Designing a minibinder against lipoprotein LppU

The target is lipoprotein LppU from Mycolicibacterium, possibly a single domain of it: MKAGDCLKMSGTYEHPDASRVECGSNASNYKVISVLTGADQCPVDVDTYYSVRSAFSEETQTLCLDIDWITGGCMSIDPVNDKDPYRVDCADSSAPHRQRATEVLHGVSNVDQCASGVGYAYSERQFTVCVEDVS

The starting design is a minibinder of 67 residues: RLSAEELVELAERVLERYRAAGEEPDAVEFLRAVRAEYAERSGSFLSNIRMQIAKQALARYQREQRQ

Folding the sequences together gives this model.
């Protein structure tokens, strides 16, 4: 895995599954931002991480991960139930908590400049993904 | 894992430390503190998705300080 690759993260919190998939595809929920040796080396504002232990060097390899945002695309995002986000059709009424990514603001770490007032700020890396609720 | 309400309470407790010390919170340091305490209380990683709940608490705090 390398920076720029995309993943499908699934399974449970205790037993997560990660597989490499095409970026922007329906299966993709995360993008690899960096590959480091520990989760504490990831920016504080990453959406999640995935760590594996290297048997060769006994070093931990950590993938720092953001949601694989696609402008105009929708994700089902449920922070209350702490589930992995997943890509959905914006019009799929059977999918709950649908949010459409409307724009990426660079140099902005708050949602006040989002038209909807809703989004996901990345405070260390200084960008914001604005969303709108389409559920 | 903490509920959304428990996360708000946790974020407010971290902000109370800044208030009690007479310090202005730096956003990144605040988020690091929230993440660290979340991991300690829950044994889990606080995703940036759920971190937005804590950021709402910080935004409220900052508005109150400017009034």
């Amino acid at each position: 895995m390398k920076a720029g690759d995309c993943l499908k993260m699934s399974g449970t919190y205790e037993h997560p599954d990660a597989s490499r998939v095409e970026c922007g595809s329906n299966a993709s929920n995360y993008k690899v931002i960096s590959v480091l040796t520990g989760a504490d080396q990831c920016p504080v504002d990453v959406d999640t991480y995935y760590s594996v232990r290297s048997a060769f060097s006994e070093e931990t390899q950590t993938l720092c991960l953001d949601i694989d945002w696609i402008t105009g695309g929708c994700m089902s995002i449920d922070p209350v139930n702490d589930k992995d986000p997943y890509r959905v059709d914006c019009a799929d009424s059977s999918a709950p908590h649908r949010q459409r990514a409307t724009e990426v603001l660079h140099g902005v770490s708050n949602v006040d400049q989002c038209a909807s007032g809703v989004g996901y700020a990345y405070s260390e890396r200084q960008f914001t993904v604005c969303v709108e609720d389409v559920s | 894992r903490l509920s959304a309400e428990e996360l708000v309470e946790l974020a407010e407790r971290v902000l109370e430390r800044y208030r009690a010390a007479g310090e202005e919170p730096d956003a990144v340091e605040f988020l690091r503190a929230v993440r660290a305490e979340y991991a300690e209380r829950s044994g889990s990683f606080l995703s940036n998705i759920r971190m937005q709940i804590a950021k709402q608490a910080l935004a409220r705090y900052q508005r109150e300080q400017r009034q």

All structures and binding outcomes described here come from computer prediction, and none has been measured.

1. Against the target, the Q52A form is predicted to perform better than the starting design. Gln52, in the binder's third helix, lies against the target's Tyr120 and hydrogen bonds to the backbone of Ala121, whereas alanine makes no lasting contact. The lost contacts do not explain the gain, though a small residue may let the helix settle more comfortably. Q52A is carried forward.

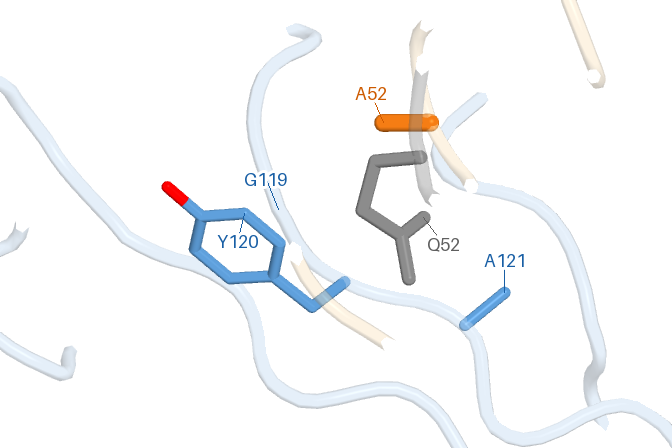
Q52A near the target's Gly119, Tyr120 and Ala121, with the old side chain in gray, the new one in orange and target residues in blue. Throughout, dashed lines are the polar contacts of just the one model drawn; the text follows the consensus of the predictions, so the two can differ.

2. The N48A and I49S variant is predicted to bind more strongly than the best design so far. The binder repositions, and its residue 48 trades contacts that include the target's Asp45, Val46 and Ala121 for a seat among Tyr30, Asp47, Thr48 and Pro85. Binder residue 49 gives up hydrophobic contacts with the target's Ile67, Pro79 and Tyr120 and hydrogen bonds to Asp82, as the binder's Ser47 now does too. Both edits are kept, and their contributions cannot be separated.

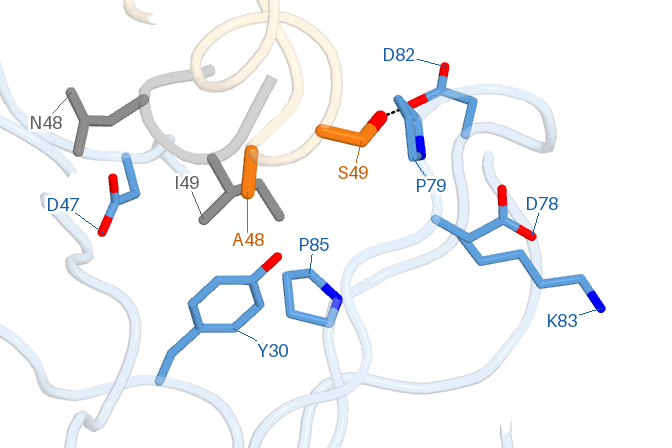
N48A and I49S near the target's Tyr30, Asp47, Asp82 and Pro85, with the old binder laid onto the new pose.

3. With K55Y in place, predicted binding falls sharply. Lys55, on the binder's third helix, forms a salt bridge with the target's Asp47 and hydrogen bonds to the backbones of Asp45 and Ala121. The tyrosine variant cannot be placed reliably on the target, probably because a neutral ring cannot supply the charge this acidic patch favors.

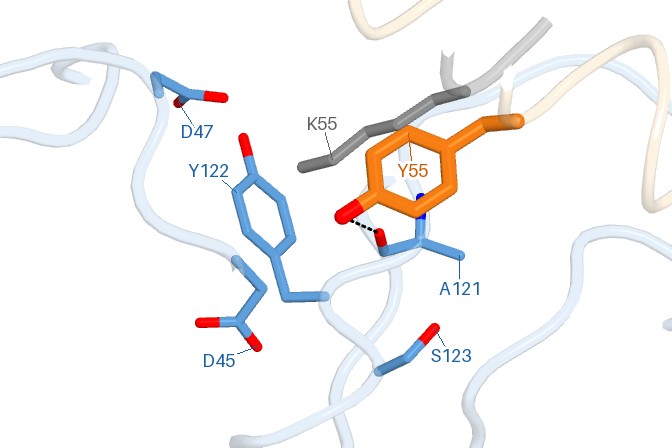
K55Y beside the target's Asp45, Asp47 and Ala121.

4. With L46K and K55E together, predicted binding suffers badly. In the binder's loop, Lys46 keeps the backbone hydrogen bond to the target's Thr48 and adds contact with Tyr13. The binder's Glu55 loses the salt bridge to the target's Asp47 and bonds to Ser123 instead, and the whole binder moves. Charge reversal beside an aspartate is the likelier cause, although neither edit is tested alone.

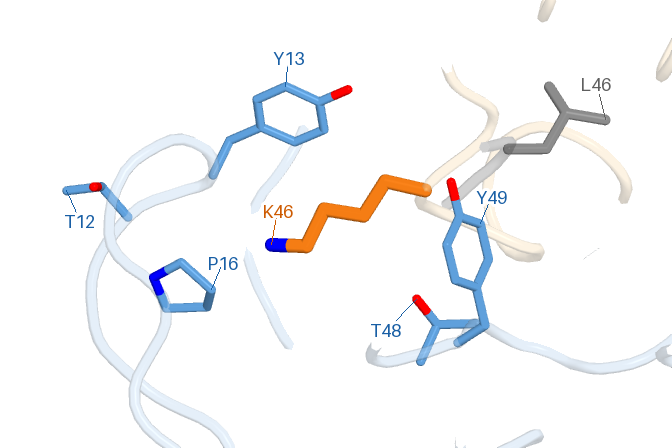
L46K near the target's Tyr13, Thr48 and Tyr49, with the old binder laid onto the new pose.

5. With M51G, the binder's predicted hold on the target loosens greatly. Met51, in the third helix, rests against the target's Asp45 and Asp47, and without it no dependable complex emerges. Glycine removes that contact surface and tends to destabilize helices, so either effect could be responsible.

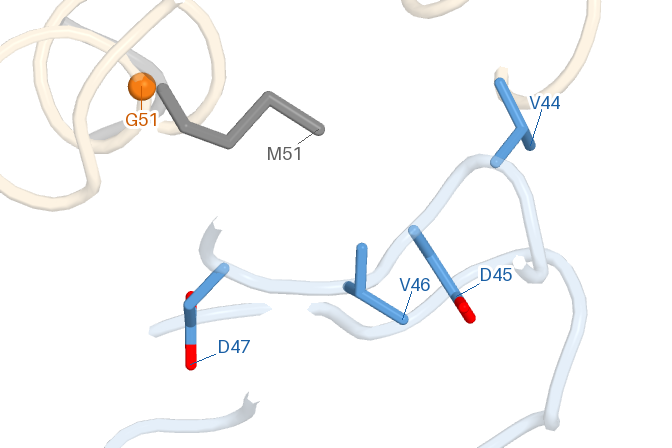
M51G beside the target's Val44, Asp45, Val46 and Asp47.

6. The form carrying S44D and R50P is expected to perform far worse than the best design so far. Binder loop residue 44 only grazes the target, at Tyr13 before and Arg53 after. The binder's Arg50 hydrogen bonds to the backbone of the target's Pro79 and touches Asp82, while proline holds neither. The binder slides and loses its bonds from Leu46 and Ser47. Proline may distort the third helix, but the aspartate could also contribute.

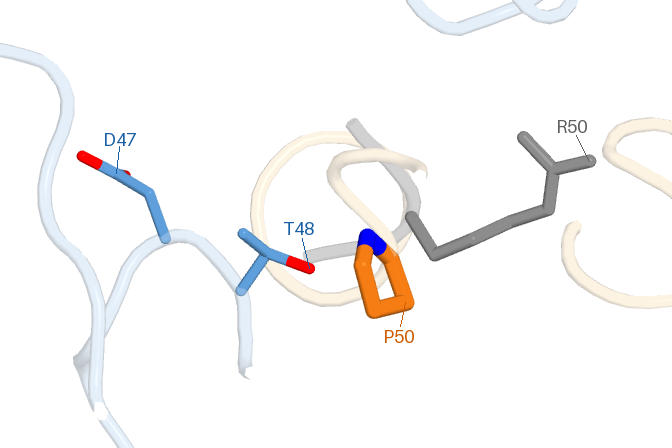
R50P with the target's Asp47 and Thr48, the old binder being laid onto the new pose.

7. The S49Y variant is predicted to be a much weaker binder than the best design so far. Ser49, near the start of the binder's third helix, hydrogen bonds to the target's Asp82. Tyrosine also has a hydroxyl, but carries it at the end of a large ring that probably does not fit here, and no convincing arrangement is found.

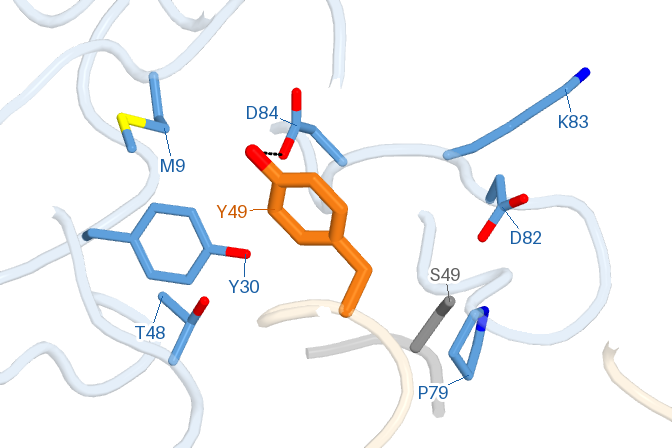
S49Y among the target's Tyr30, Pro79, Asp82 and Asp84.

8. With Q56R in place, predicted binding rises. Gln56, on the binder's third helix, bonds only to the backbone of the target's Gly119. Arginine hydrogen bonds to the target's Gln99 and Tyr120 and lies along Val118 and Tyr120. Its long stem and hydrogen-donating tip seem to suit a surface that mixes nonpolar and polar groups. Q56R is carried forward.

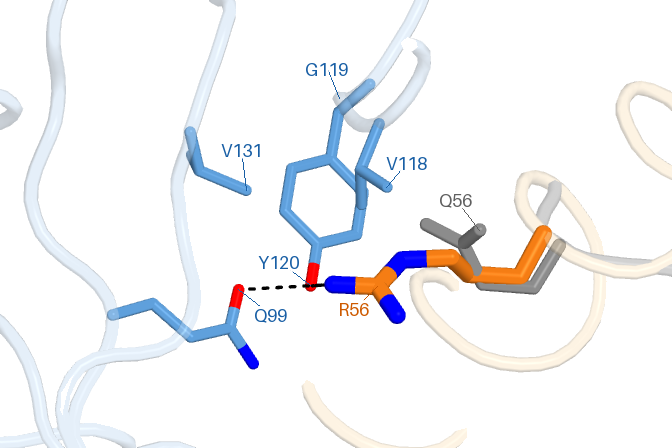
Q56R near the target's Gln99, Val118, Gly119 and Tyr120.

9. With S44V, predicted binding suffers severely. In the best design so far, the binder's Ser44 hydrogen bonds to the target's Tyr13, and the valine variant finds no reliable position. Valine lacks the hydroxyl, and its branching may also disturb the shape of the loop.

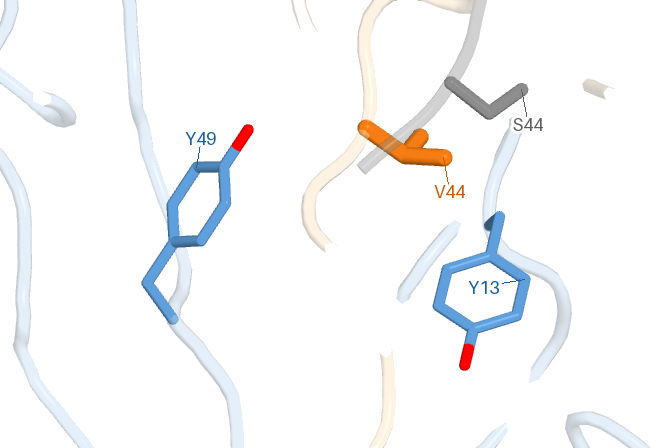
S44V beside the target's Tyr13 and Tyr49.

10. With R56F, the modelled hold on the target loosens drastically, and the binder's placement becomes uncertain. Phenylalanine could in principle cover the target's Val118 and Tyr120, but it cannot make arginine's hydrogen bonds to Gln99 and Tyr120. Nonpolar bulk alone appears insufficient here.

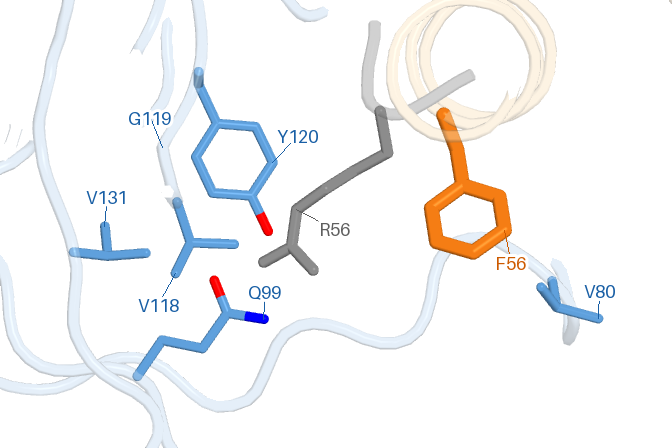
R56F near the target's Gln99, Val118 and Tyr120.

11. Against the target, the S47R and S49W form is predicted to perform far worse than the best design so far. Both binder serines give up their hydrogen bonds to the target's Asp82. Arginine pairs with the target's Asp84, and tryptophan touches Ile77, Asp84 and Pro85 and bonds to the backbone of Asn81. The binder is displaced, however, and its Leu46 loses the backbone bond to the target's Thr48. The new contacts seem to come at the cost of the overall fit.

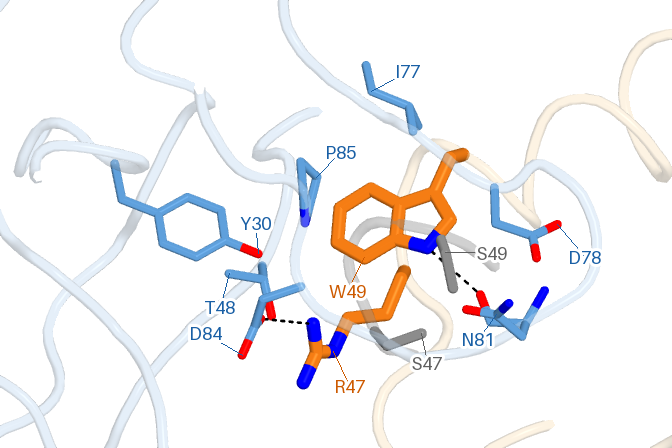
S47R and S49W near the target's Ile77, Asn81, Asp84 and Pro85.

12. The F45E and A52Q variant is computed to bind much more weakly than the best design so far. The binder's Phe45, in the loop, touches the target's Tyr49, and its Ala52 by now rests on Tyr120. The variant yields no trustworthy complex. A charge beside the tyrosine may be unwelcome, or the restored glutamine may crowd the helix, and the pair does not tell us which.

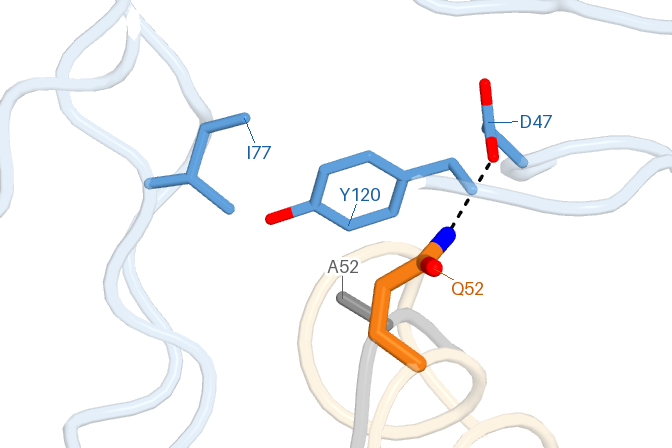
A52Q near the target's Asp47, Ile77 and Tyr120.

13. With R50H in place, predicted binding rises. Histidine keeps the hydrogen bond to the backbone of the target's Pro79 and the contact with Asp82, and now also sits against Pro79 itself. The binder's Ala4 and Ser49 gain contact with that proline too. A compact ring that can still donate a hydrogen bond probably fits this target loop more closely. R50H is carried forward.

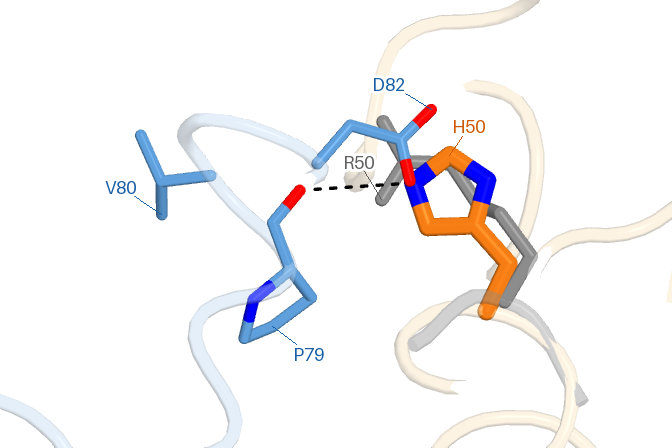
R50H beside the target's Pro79, Val80 and Asp82.

14. With S49T and A52S, predicted binding suffers heavily. The binder's Thr49 still touches the target's Pro79, but bonds to the backbone of Lys83 in place of Asp82. The binder's Ser52 stays on the target's Tyr120, while its His50 loses the bond to Pro79. These modest substitutions suggest a tight fit, though neither can be blamed alone.

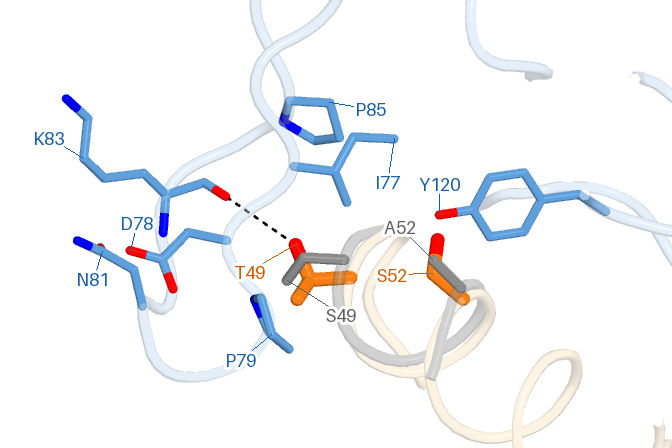
S49T and A52S near the target's Pro79, Lys83 and Tyr120.

15. With K55R, the predicted hold on the target loosens. Arginine keeps lysine's interactions with the target's Asp45, Asp47 and Tyr120, and adds Ala121 and Tyr122. Elsewhere, binder residues Ala4, Ser47 and Ala48 lose or exchange partners. The contacts give no clear reason for the decline, but the retained charge may explain why it is milder than with tyrosine.

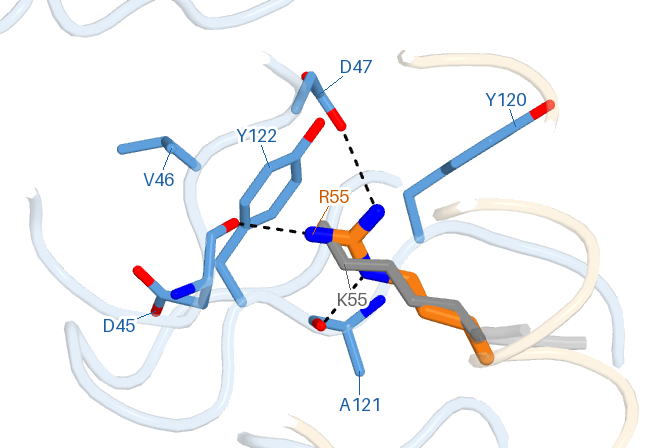
K55R among the target's Asp45, Asp47, Tyr120, Ala121 and Tyr122.

16. The A52P form is expected to perform far worse than the best design so far. Alanine fits against the target's Tyr120, whereas the proline variant has no well-defined place on the target. Proline lacks the backbone hydrogen a helix needs, so it probably kinks the segment that carries much of the interface.

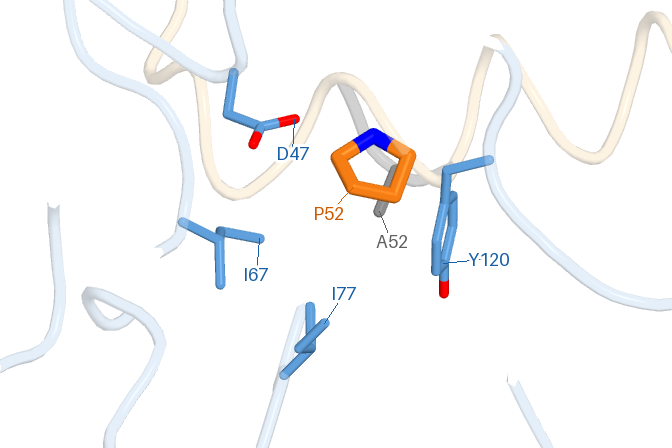
A52P near the target's Asp47, Ile77 and Tyr120, with the variant laid onto the earlier design's pose.

17. The S47D and K55D variant is predicted to be a far weaker binder than the best design so far. The binder's Ser47 touches the target's Tyr13 and bonds to Asp82, while its Lys55 pairs with the target's Asp47. Each edit puts a negative charge where a target aspartate was the partner. Repulsion at either site could explain why no credible complex forms.

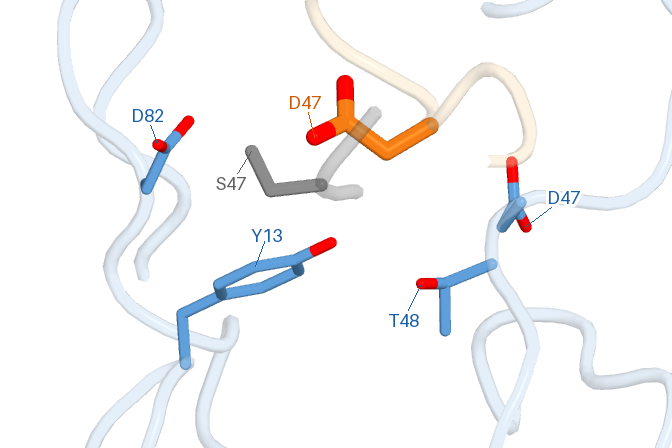
S47D near the target's Tyr13, Asp47 and Asp82.

18. With R56D in place, predicted binding falls steeply. At this stage the binder's Arg56 forms a salt bridge with the target's Asp133, alongside its bonds to Gln99 and Tyr120. Aspartate keeps no stable contact, presumably being too short and of the same charge as Asp133. The binder's Arg35 also loses its bonds to the backbones of the target's Val44 and Val46.

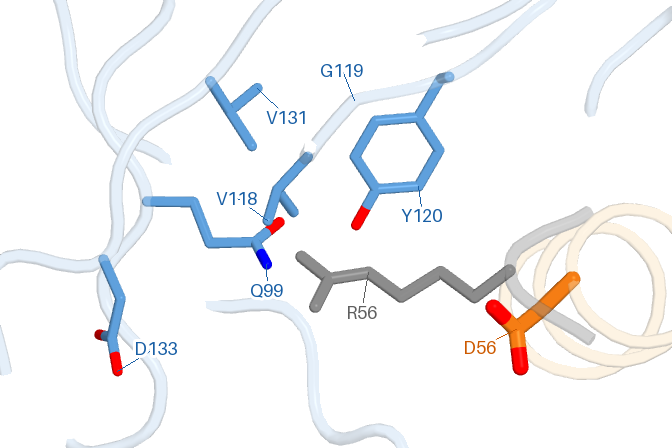
R56D near the target's Gln99, Tyr120 and Asp133.

19. With F45P and I53E, predicted binding improves. The binder's Pro45 keeps contact with the target's Tyr13 and Tyr49 but lets go of Tyr50, and its Glu53 touches the target's Pro79 as isoleucine did. The binder's Arg1 moves from the target's Tyr13 to Asp82. Proline may steady the loop, but the contacts do not settle which edit helps. Both are kept.

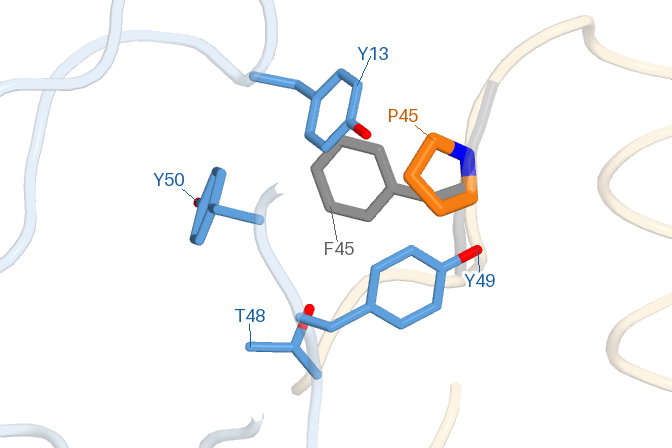
F45P beside the target's Tyr13, Tyr49 and Tyr50.

The best design overall carries F45P, N48A, I49S, R50H, Q52A, I53E and Q56R. It is predicted to bind far better than the starting design, with a confidently modelled interface. Its sequence is: RLSAEELVELAERVLERYRAAGEEPDAVEFLRAVRAEYAERSGSPLSASHMAEAKRALARYQREQRQ

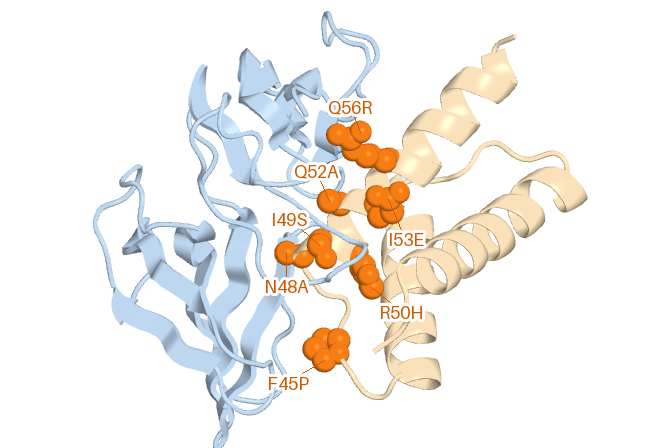
The final complex, with the target in pale blue, the binder in pale orange and the side chains that differ from the start as orange spheres.

For this target, the predictions favor an interface carried by the binder's third helix and the loop before it, supported by Val28, Leu31 and Arg35 of the second helix against the target's Val44. They favor two positive side chains: lysine at binder position 55, facing the target's Asp47, and arginine at 56, reaching Gln99, Tyr120 and Asp133. The target's loop from Pro79 to Asp82 is best met by hydrogen bond donors, with serines at binder positions 47 and 49 and histidine at 50. Alanines at 48 and 52 allow a close approach, and Met51 supplies contact with the target's Asp47. In the binder's loop, Ser44 and Pro45 sit well near the target's Tyr13, although the proline is tested only together with Glu53.

The predictions disfavor acidic or aromatic residues at binder positions 55 and 56, large rings at 49, valine at 44, and proline or glycine within the third helix. They favor a snug fit with well-matched charges over extra contacts that move the binder from its seat.